An arginine stands out on the target, an HTH hxlR-type domain-containing protein from Bacillaceae. It sits on a loop just before a helix begins, placing a positive charge beside the exposed backbone of the helix's first turn. Nearby are a second helix and a pair of strands joined by a long loop.

Target sequence: MKGNVIVMYQRKLNSTIRCPLEYALYMIRGKWNARIICVLSYNKTLRYTDLKNELIDVTDTVLGTTLKEMIANKLINRRQYNEDNEILPRVEYSLTDKGHSLVQILENFCSWSRVYSDGENEDLFKQCHTCEHI

Starting design, a minibinder of 87 residues: HEEEKEKKAEELYKEILEKLKKELPGFDEKGENAFKQFYEDIMNGENPQEAYERFVEEADVDEFALDAIKELALEDFVRELLEIKKQ

This is the structural model for those sequences.
Amino acid sequence: MKGNVIVMYQRKLNSTIRCPLEYALYMIRGKWNARIICVLSYNKTLRYTDLKNELIDVTDTVLGTTLKEMIANKLINRRQYNEDNEILPRVEYSLTDKGHSLVQILENFCSWSRVYSDGENEDLFKQCHTCEHI
Amino acid sequence: HEEEKEKKAEELYKEILEKLKKELPGFDEKGENAFKQFYEDIMNGENPQEAYERFVEEADVDEFALDAIKELALEDFVRELLEIKKQ
């Protein structure tokens, strides 16, 4: 018999994820995941080069790897299509419904930070233009 | 005139090929053969979007890594080739 162990989620997703909270934190992990979600939420859809410009200082290697991982986690879409006035197929990135659902969670983190941050972080917060929705 | 156009196009092809070899992970002899075919398809007047789609499939490289090079280099490459053919 399988016994008393309740498997709340598949171990195959990531063997280090141990609970629903860790799953959510994994989705927004690292320097770029949360930022990409914010940028795409504001802009709706962007080409690679426009997305890279919005992120400032990201390398192509890091951005490509991050986009691949976020698509695999179903947070963003990659759409390729042909238009008559484009020389090669156009590729655009946008949020999925799953990715978009994280926007409000991120905004709640922003609200927490504004309440509990030390005053010494004011200049750092001025750099975040795309999260002014709160 | 014709020899000069072919030389310009070939120089551009070699420049972009070296960029792909340097910057695109997994780009090997299969990718080089696919890119040569892509170049030839463009020079033979085939639709660039269709030729590009064949290149992507045949090269068997990570499409996400290729998105950067497509926007930064390959669009201009194709545009320049088509300008050379017009002259």

Every structure and every effect on binding described here comes from computation, not from measurement.

Binder helix 4 runs across the site. At its beginning, D62, E63, F64 and D67 meet the surface around target K68 and R78. In the middle, binder E71 faces the loop arginine, R47, and its neighbors Y48 and T49. Farther along, binder E75 and V78 rest on I87 and L88 of the target's long loop, which binder helix 3 also reaches through Q49, Y52 and E53. All mutations are in the binder, and each mutant is built on and compared with the best design so far, called the baseline.

E53T, in helix 3, is predicted to be tolerated, with no clear gain. The glutamate hydrogen bonds to target N82, whereas the shorter threonine only grazes target Q80 and P89. That bond therefore seems dispensable, and the starting design remains the baseline.

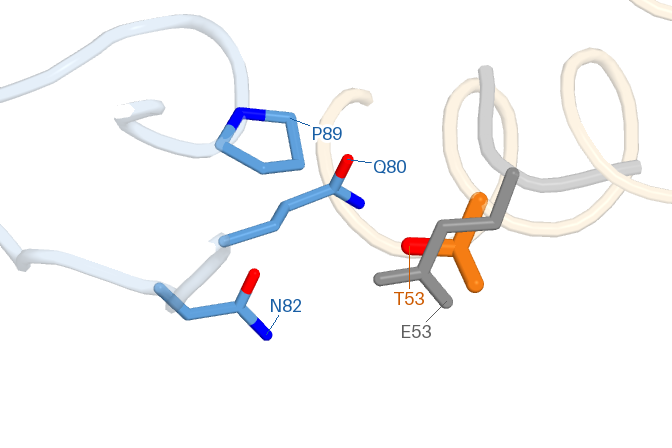
E53T, with the old side chain in gray, the new one in orange, and target Q80, N82 and P89 in blue. These views use one predicted model apiece and draw its polar contacts as dashes; only those that persist from model to model count as bonds in the text.

D62G with E71R is computed to be strongly unfavorable. In the baseline, D62 forms a salt bridge with target K68, while E71 pairs with target R47 and hydrogen bonds to T49 and the backbone of Y48 and T49. The mutant cannot be placed reliably on the target. An arginine facing R47 would plausibly be repelled, but either mutation could contribute.

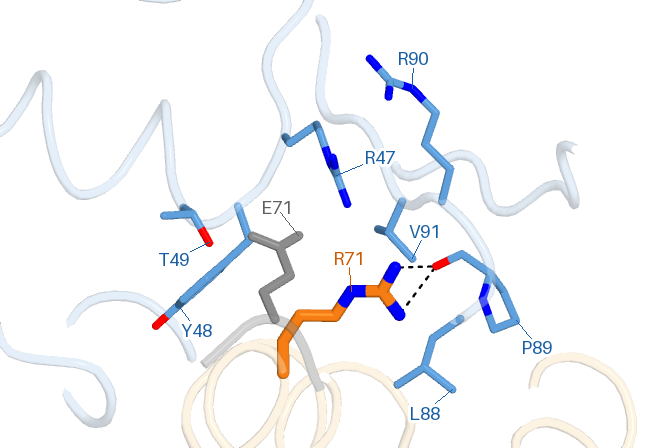
E71R near target R47, Y48, T49 and V91.

Combining E71I and E75M is also predicted to be severely damaging. Both helix 4 glutamates form salt bridges with target R47, and their nonpolar replacements cannot. No dependable bound arrangement emerges, so we can only infer that R47 is left without its charged partners.

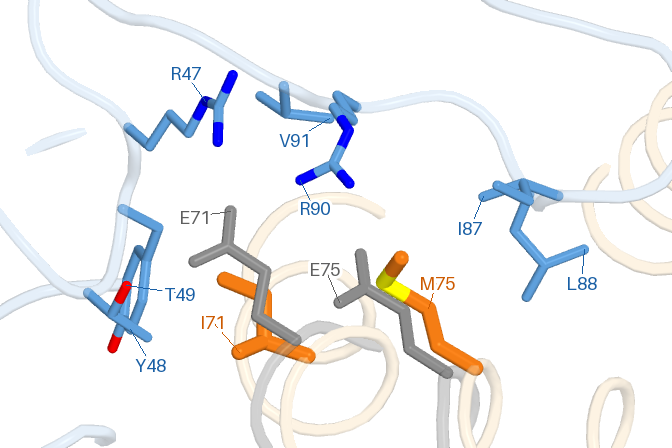
E71I and E75M, with target residues including R47, T49, I87 and L88.

Y52W leaves predicted binding about the same and is not kept. Tryptophan lies against target L88 and P89 just as tyrosine does, suggesting that either flat ring can cover this nonpolar patch. Elsewhere, binder E53 loses its bond to target N82, and binder K70 no longer sits near the like charge of target R47.

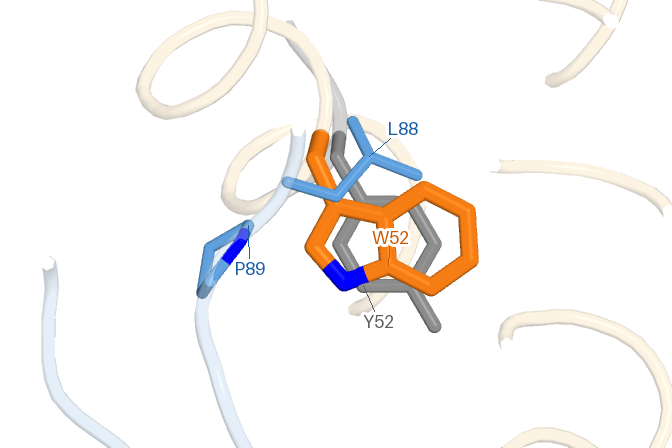
Y52W beside target L88 and P89.

The mutant carrying E71H and R79L is predicted to impair binding greatly. Histidine still touches target T49, but the salt bridge and hydrogen bonds of E71 are gone. Farther along helix 4, L79 settles against target I87, which the arginine only brushed. The lost polar network is the likelier cause, though the mutations are not separated.

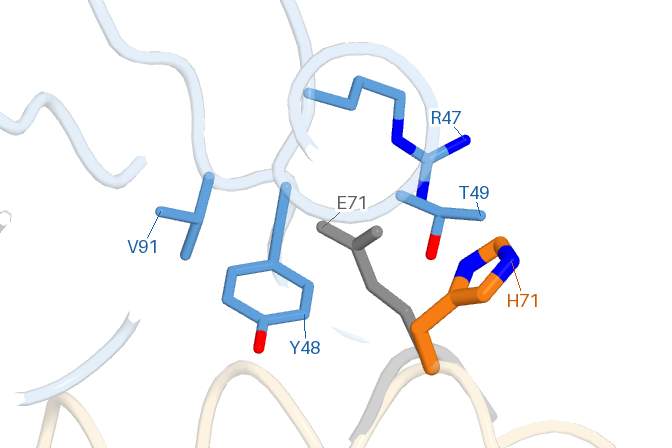
E71H among target R47, Y48, T49 and V91.

For L74A, the computed effect is strongly unfavorable. This helix 4 leucine makes only glancing contact with target L88, yet the alanine mutant has no trustworthy docked model. The contacts do not explain so large an effect. Perhaps the leucine supports the binder's own fold or steadies its neighbors.

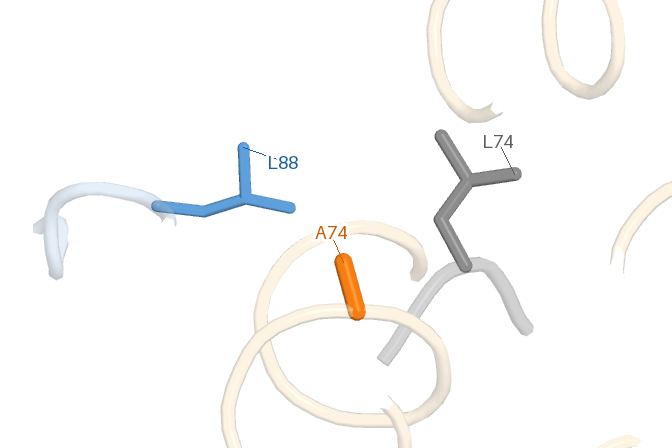
L74A next to target L88.

Y52E is predicted to be highly damaging. Glutamate keeps the contact with target L88 but gives up P89. The surroundings shift too: binder Q49 loses its hydrogen bonds to the backbone of target E83 and E86, binder P48 meets target I87, and binder K70 approaches the like charge of target R78. A carboxylate appears to be a poor substitute for a ring in seating this loop.

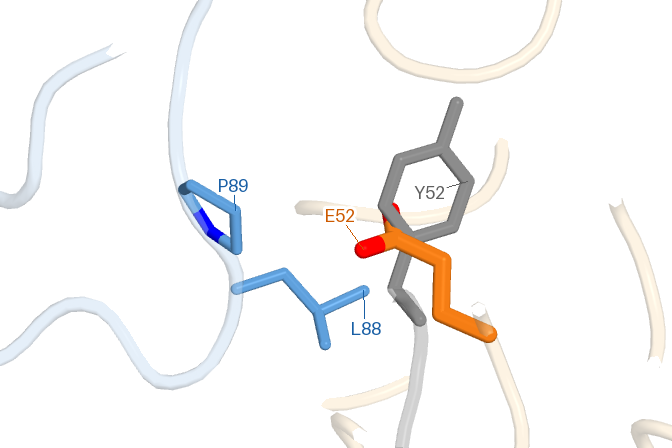
Y52E with target L88 and P89.

Together, D62W and V78I are computed to be very unfavorable. Tryptophan cannot reproduce the aspartate's salt bridge with target K68, and isoleucine adds bulk where valine fits against target I87 and L88. The mutant's placement is too uncertain to reveal new contacts or assign the loss to either mutation.

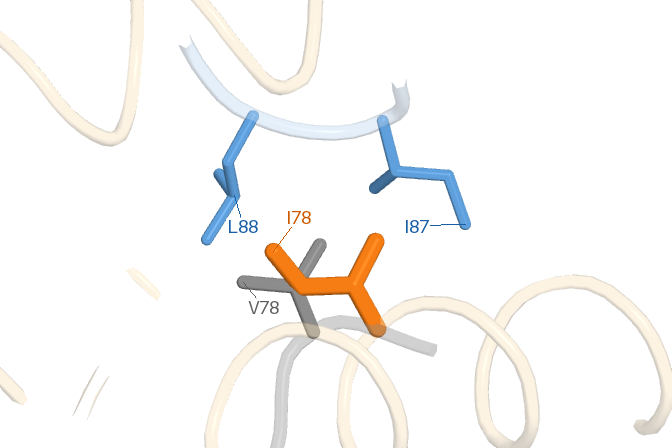
V78I alongside target I87 and L88.

Y52K is predicted to impair binding sharply. The ring that covered target L88 and P89 is removed, and no reliable complex is obtained. Since both charges fare badly here while tryptophan is tolerated, the position probably needs a broad, largely nonpolar face.

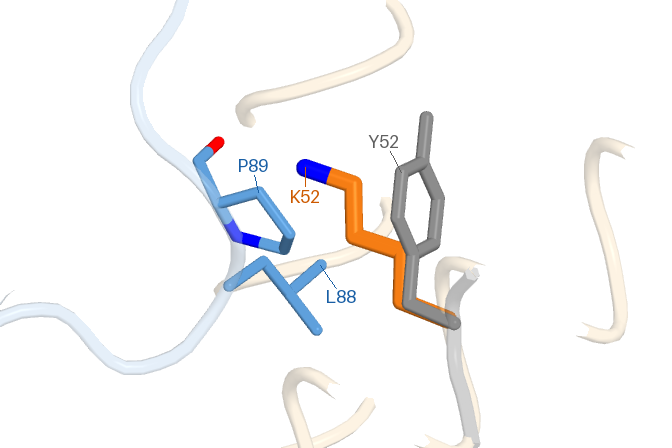
Y52K, overlaid on the baseline's pose, with target L88 and P89.

A68L, in helix 4, is computed to be neutral. Alanine touches target Y48, and leucine keeps that contact while extending to target D60. There seems to be room for a larger side chain, but little to gain from setting hydrocarbon against a carboxylate. The baseline is still the starting design.

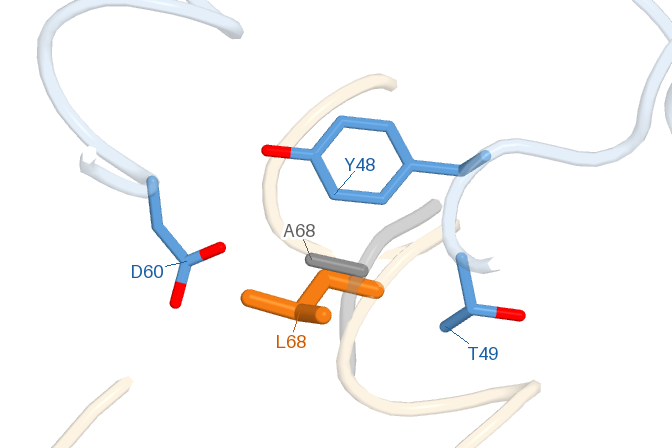
A68L near target Y48, T49 and D60.

L72Q is predicted to improve binding, and this mutant becomes the baseline. Leucine leans on target T49, whereas glutamine lightly touches target K52 and D60. Such faint contacts do not account for the gain by themselves. One reasonable inference is that an amide, able to donate and accept hydrogen bonds, suits this charged neighborhood better than a hydrocarbon does.

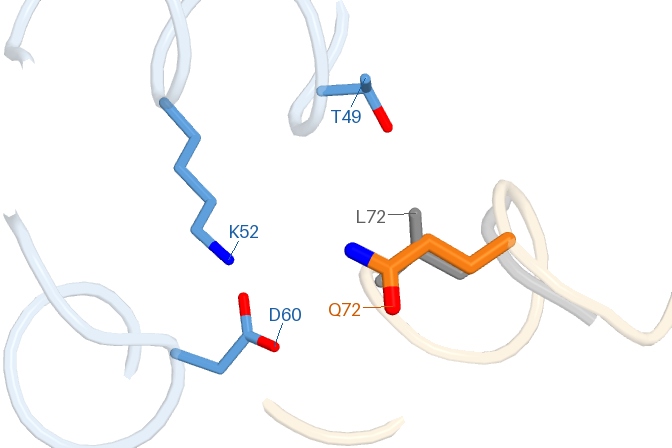
L72Q with target T49, K52 and D60.

The pair E53N and F64V is predicted to be advantageous, and both are carried forward with L72Q. At binder position 53, the hydrogen bond moves from target N82 to Q80. At position 64, the baseline phenylalanine spreads over target G64, K68, I71, R78 and Y93, while valine sits compactly on G64, L67 and K68 of the target helix. Binder D62 also recovers the salt bridge to target K68 seen in the starting design. The smaller residue may let helix 4 seat better, but neither mutation can be credited alone.

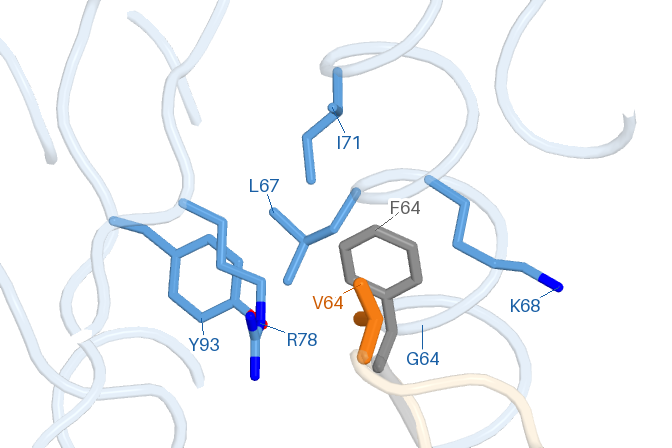
F64V amid target G64, L67, K68, I71, R78 and Y93.

V61A with E71Q is computed to be unfavorable against this new baseline. Binder position 61 lies in a loop and makes no lasting target contact with either side chain. Q71 preserves the hydrogen bonds to target Y48 and T49, but loses the packing against Y48 and the salt bridge to R47. The missing charge is the natural suspect.

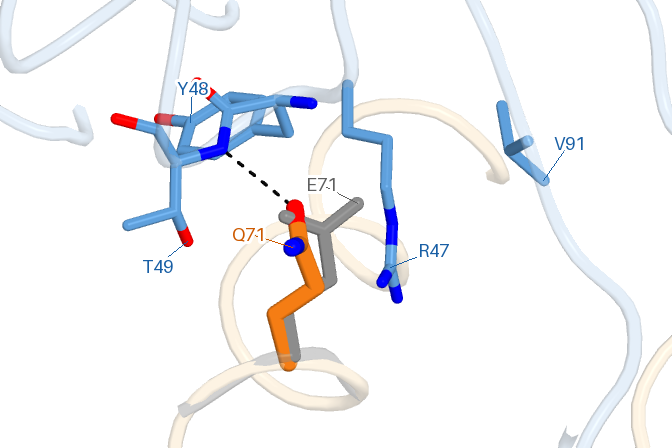
E71Q, from the V61A and E71Q mutant, with target R47, Y48, T49 and V91.

When Y52W is joined by E75P, the prediction is impaired binding. W52 again covers target L88 and P89. Proline retains only the contact with target L88, giving up I87 and the salt bridge to R47, and it may also distort helix 4 because it lacks a backbone NH. Y52W was tolerated in the starting design, which points to E75P as the probable cause.

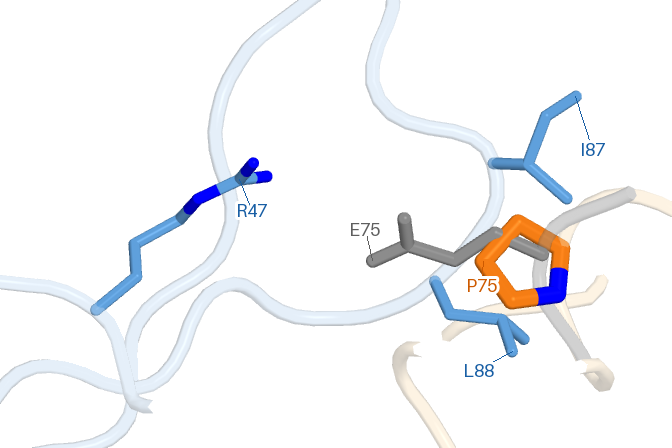
E75P facing target R47, I87 and L88.

On its own, E71Q is predicted to be damaging. Glutamine still reaches the backbone of target Y48 and T49, but the salt bridge to R47, the packing on Y48 and the bond to the T49 side chain disappear. Glutamine and glutamate are nearly the same shape, so this comparison suggests that the negative charge itself matters.

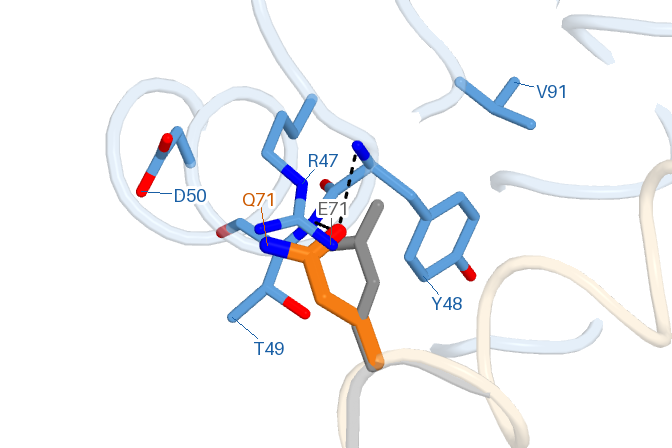
E71Q alone, with target R47, Y48, T49, D50 and V91.

E57A is predicted to be tolerated, and the baseline stays as it is. Neither glutamate nor alanine at this helix 3 position holds a persistent contact with the target, which fits the lack of change.

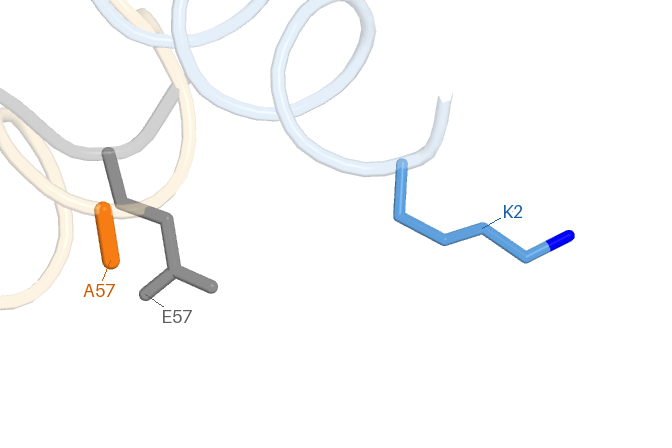
E57A shown with target K2.

Lengthening a side chain with D67E is computed to be unfavorable. Glutamate keeps the aspartate's salt bridge to target R78, its contact with V91 and its hydrogen bond to Y93, and adds packing against Y93. Elsewhere, binder V64 now touches target Y48, while binder Q72 loses a hydrogen bond that it makes to target D60 in this baseline, and binder R79 leaves target I87. The extra methylene may preserve the local contacts at the price of shifting helix 4.

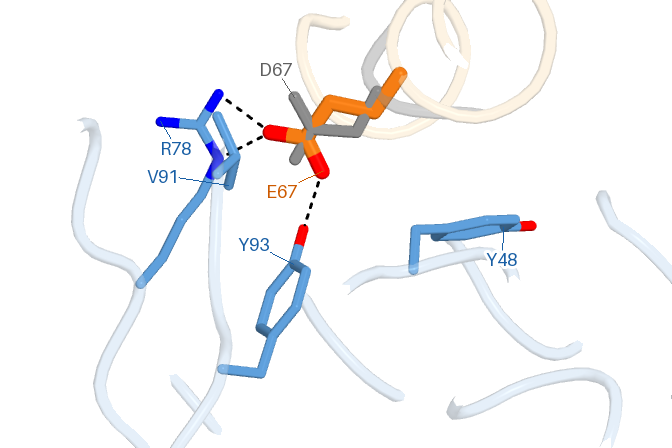
D67E among target Y48, R78, V91 and Y93.

E57Q with E71K is predicted to impair binding. Binder position 57 still has no stable partner on the target. K71 touches target T49 but loses the glutamate's hydrogen bonds and sets a positive charge beside target R47, and binder Q72 lets go of target D60. Because E57A made no clear difference, the charge reversal is the more plausible explanation.

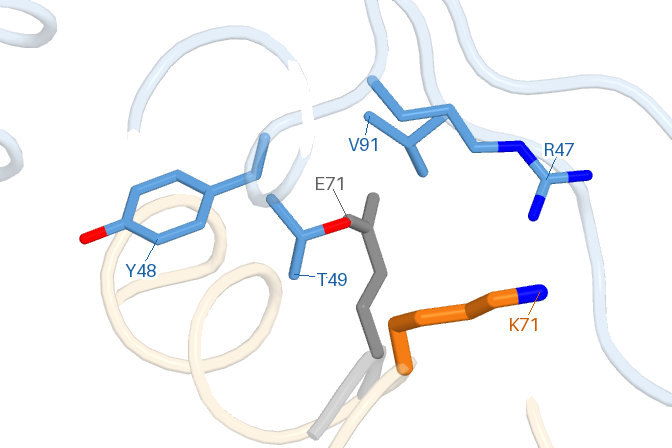
E71K beside target R47, Y48, T49 and V91.

The best design overall carries E53N, F64V and L72Q. It is computed to be far more favorable than the starting design, and its interface is predicted with confidence.

Final sequence: HEEEKEKKAEELYKEILEKLKKELPGFDEKGENAFKQFYEDIMNGENPQEAYNRFVEEADVDEVALDAIKEQALEDFVRELLEIKKQ

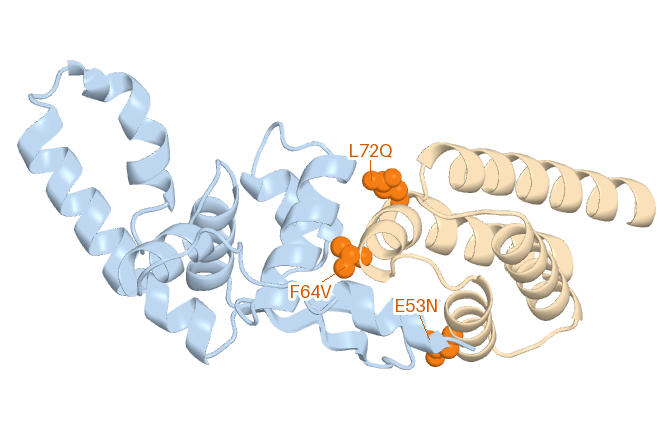
The whole final complex, with the target in pale blue, the binder in pale orange, and the side chains changed by E53N, F64V and L72Q as orange spheres.

The predictions favor a binder that meets this target's positive charges with well-placed acids. The clearest case is glutamate at binder position 71, which pairs with target R47 and hydrogen bonds to the backbone of Y48 and T49. Every mutant that replaces it fares worse. Binder E75 also engages target R47, while binder D62 meets target K68, although both were changed only alongside other mutations. Opposite target R78 and Y93, binder position 67 does better with aspartate than with the longer glutamate.

Against target I87, L88 and P89, the models favor nonpolar cover, with an aromatic ring at binder position 52 and leucine retained at 74. They prefer glutamine to leucine at 72, near target D60, and they favor valine at 64 together with asparagine at 53. Binder positions 57 and 68 appear to allow some freedom. The changes to avoid, according to these predictions, are a charge at 52, a neutral or positive residue at 71, trimming 74 to alanine and, probably, a proline at 75 within the main contact helix.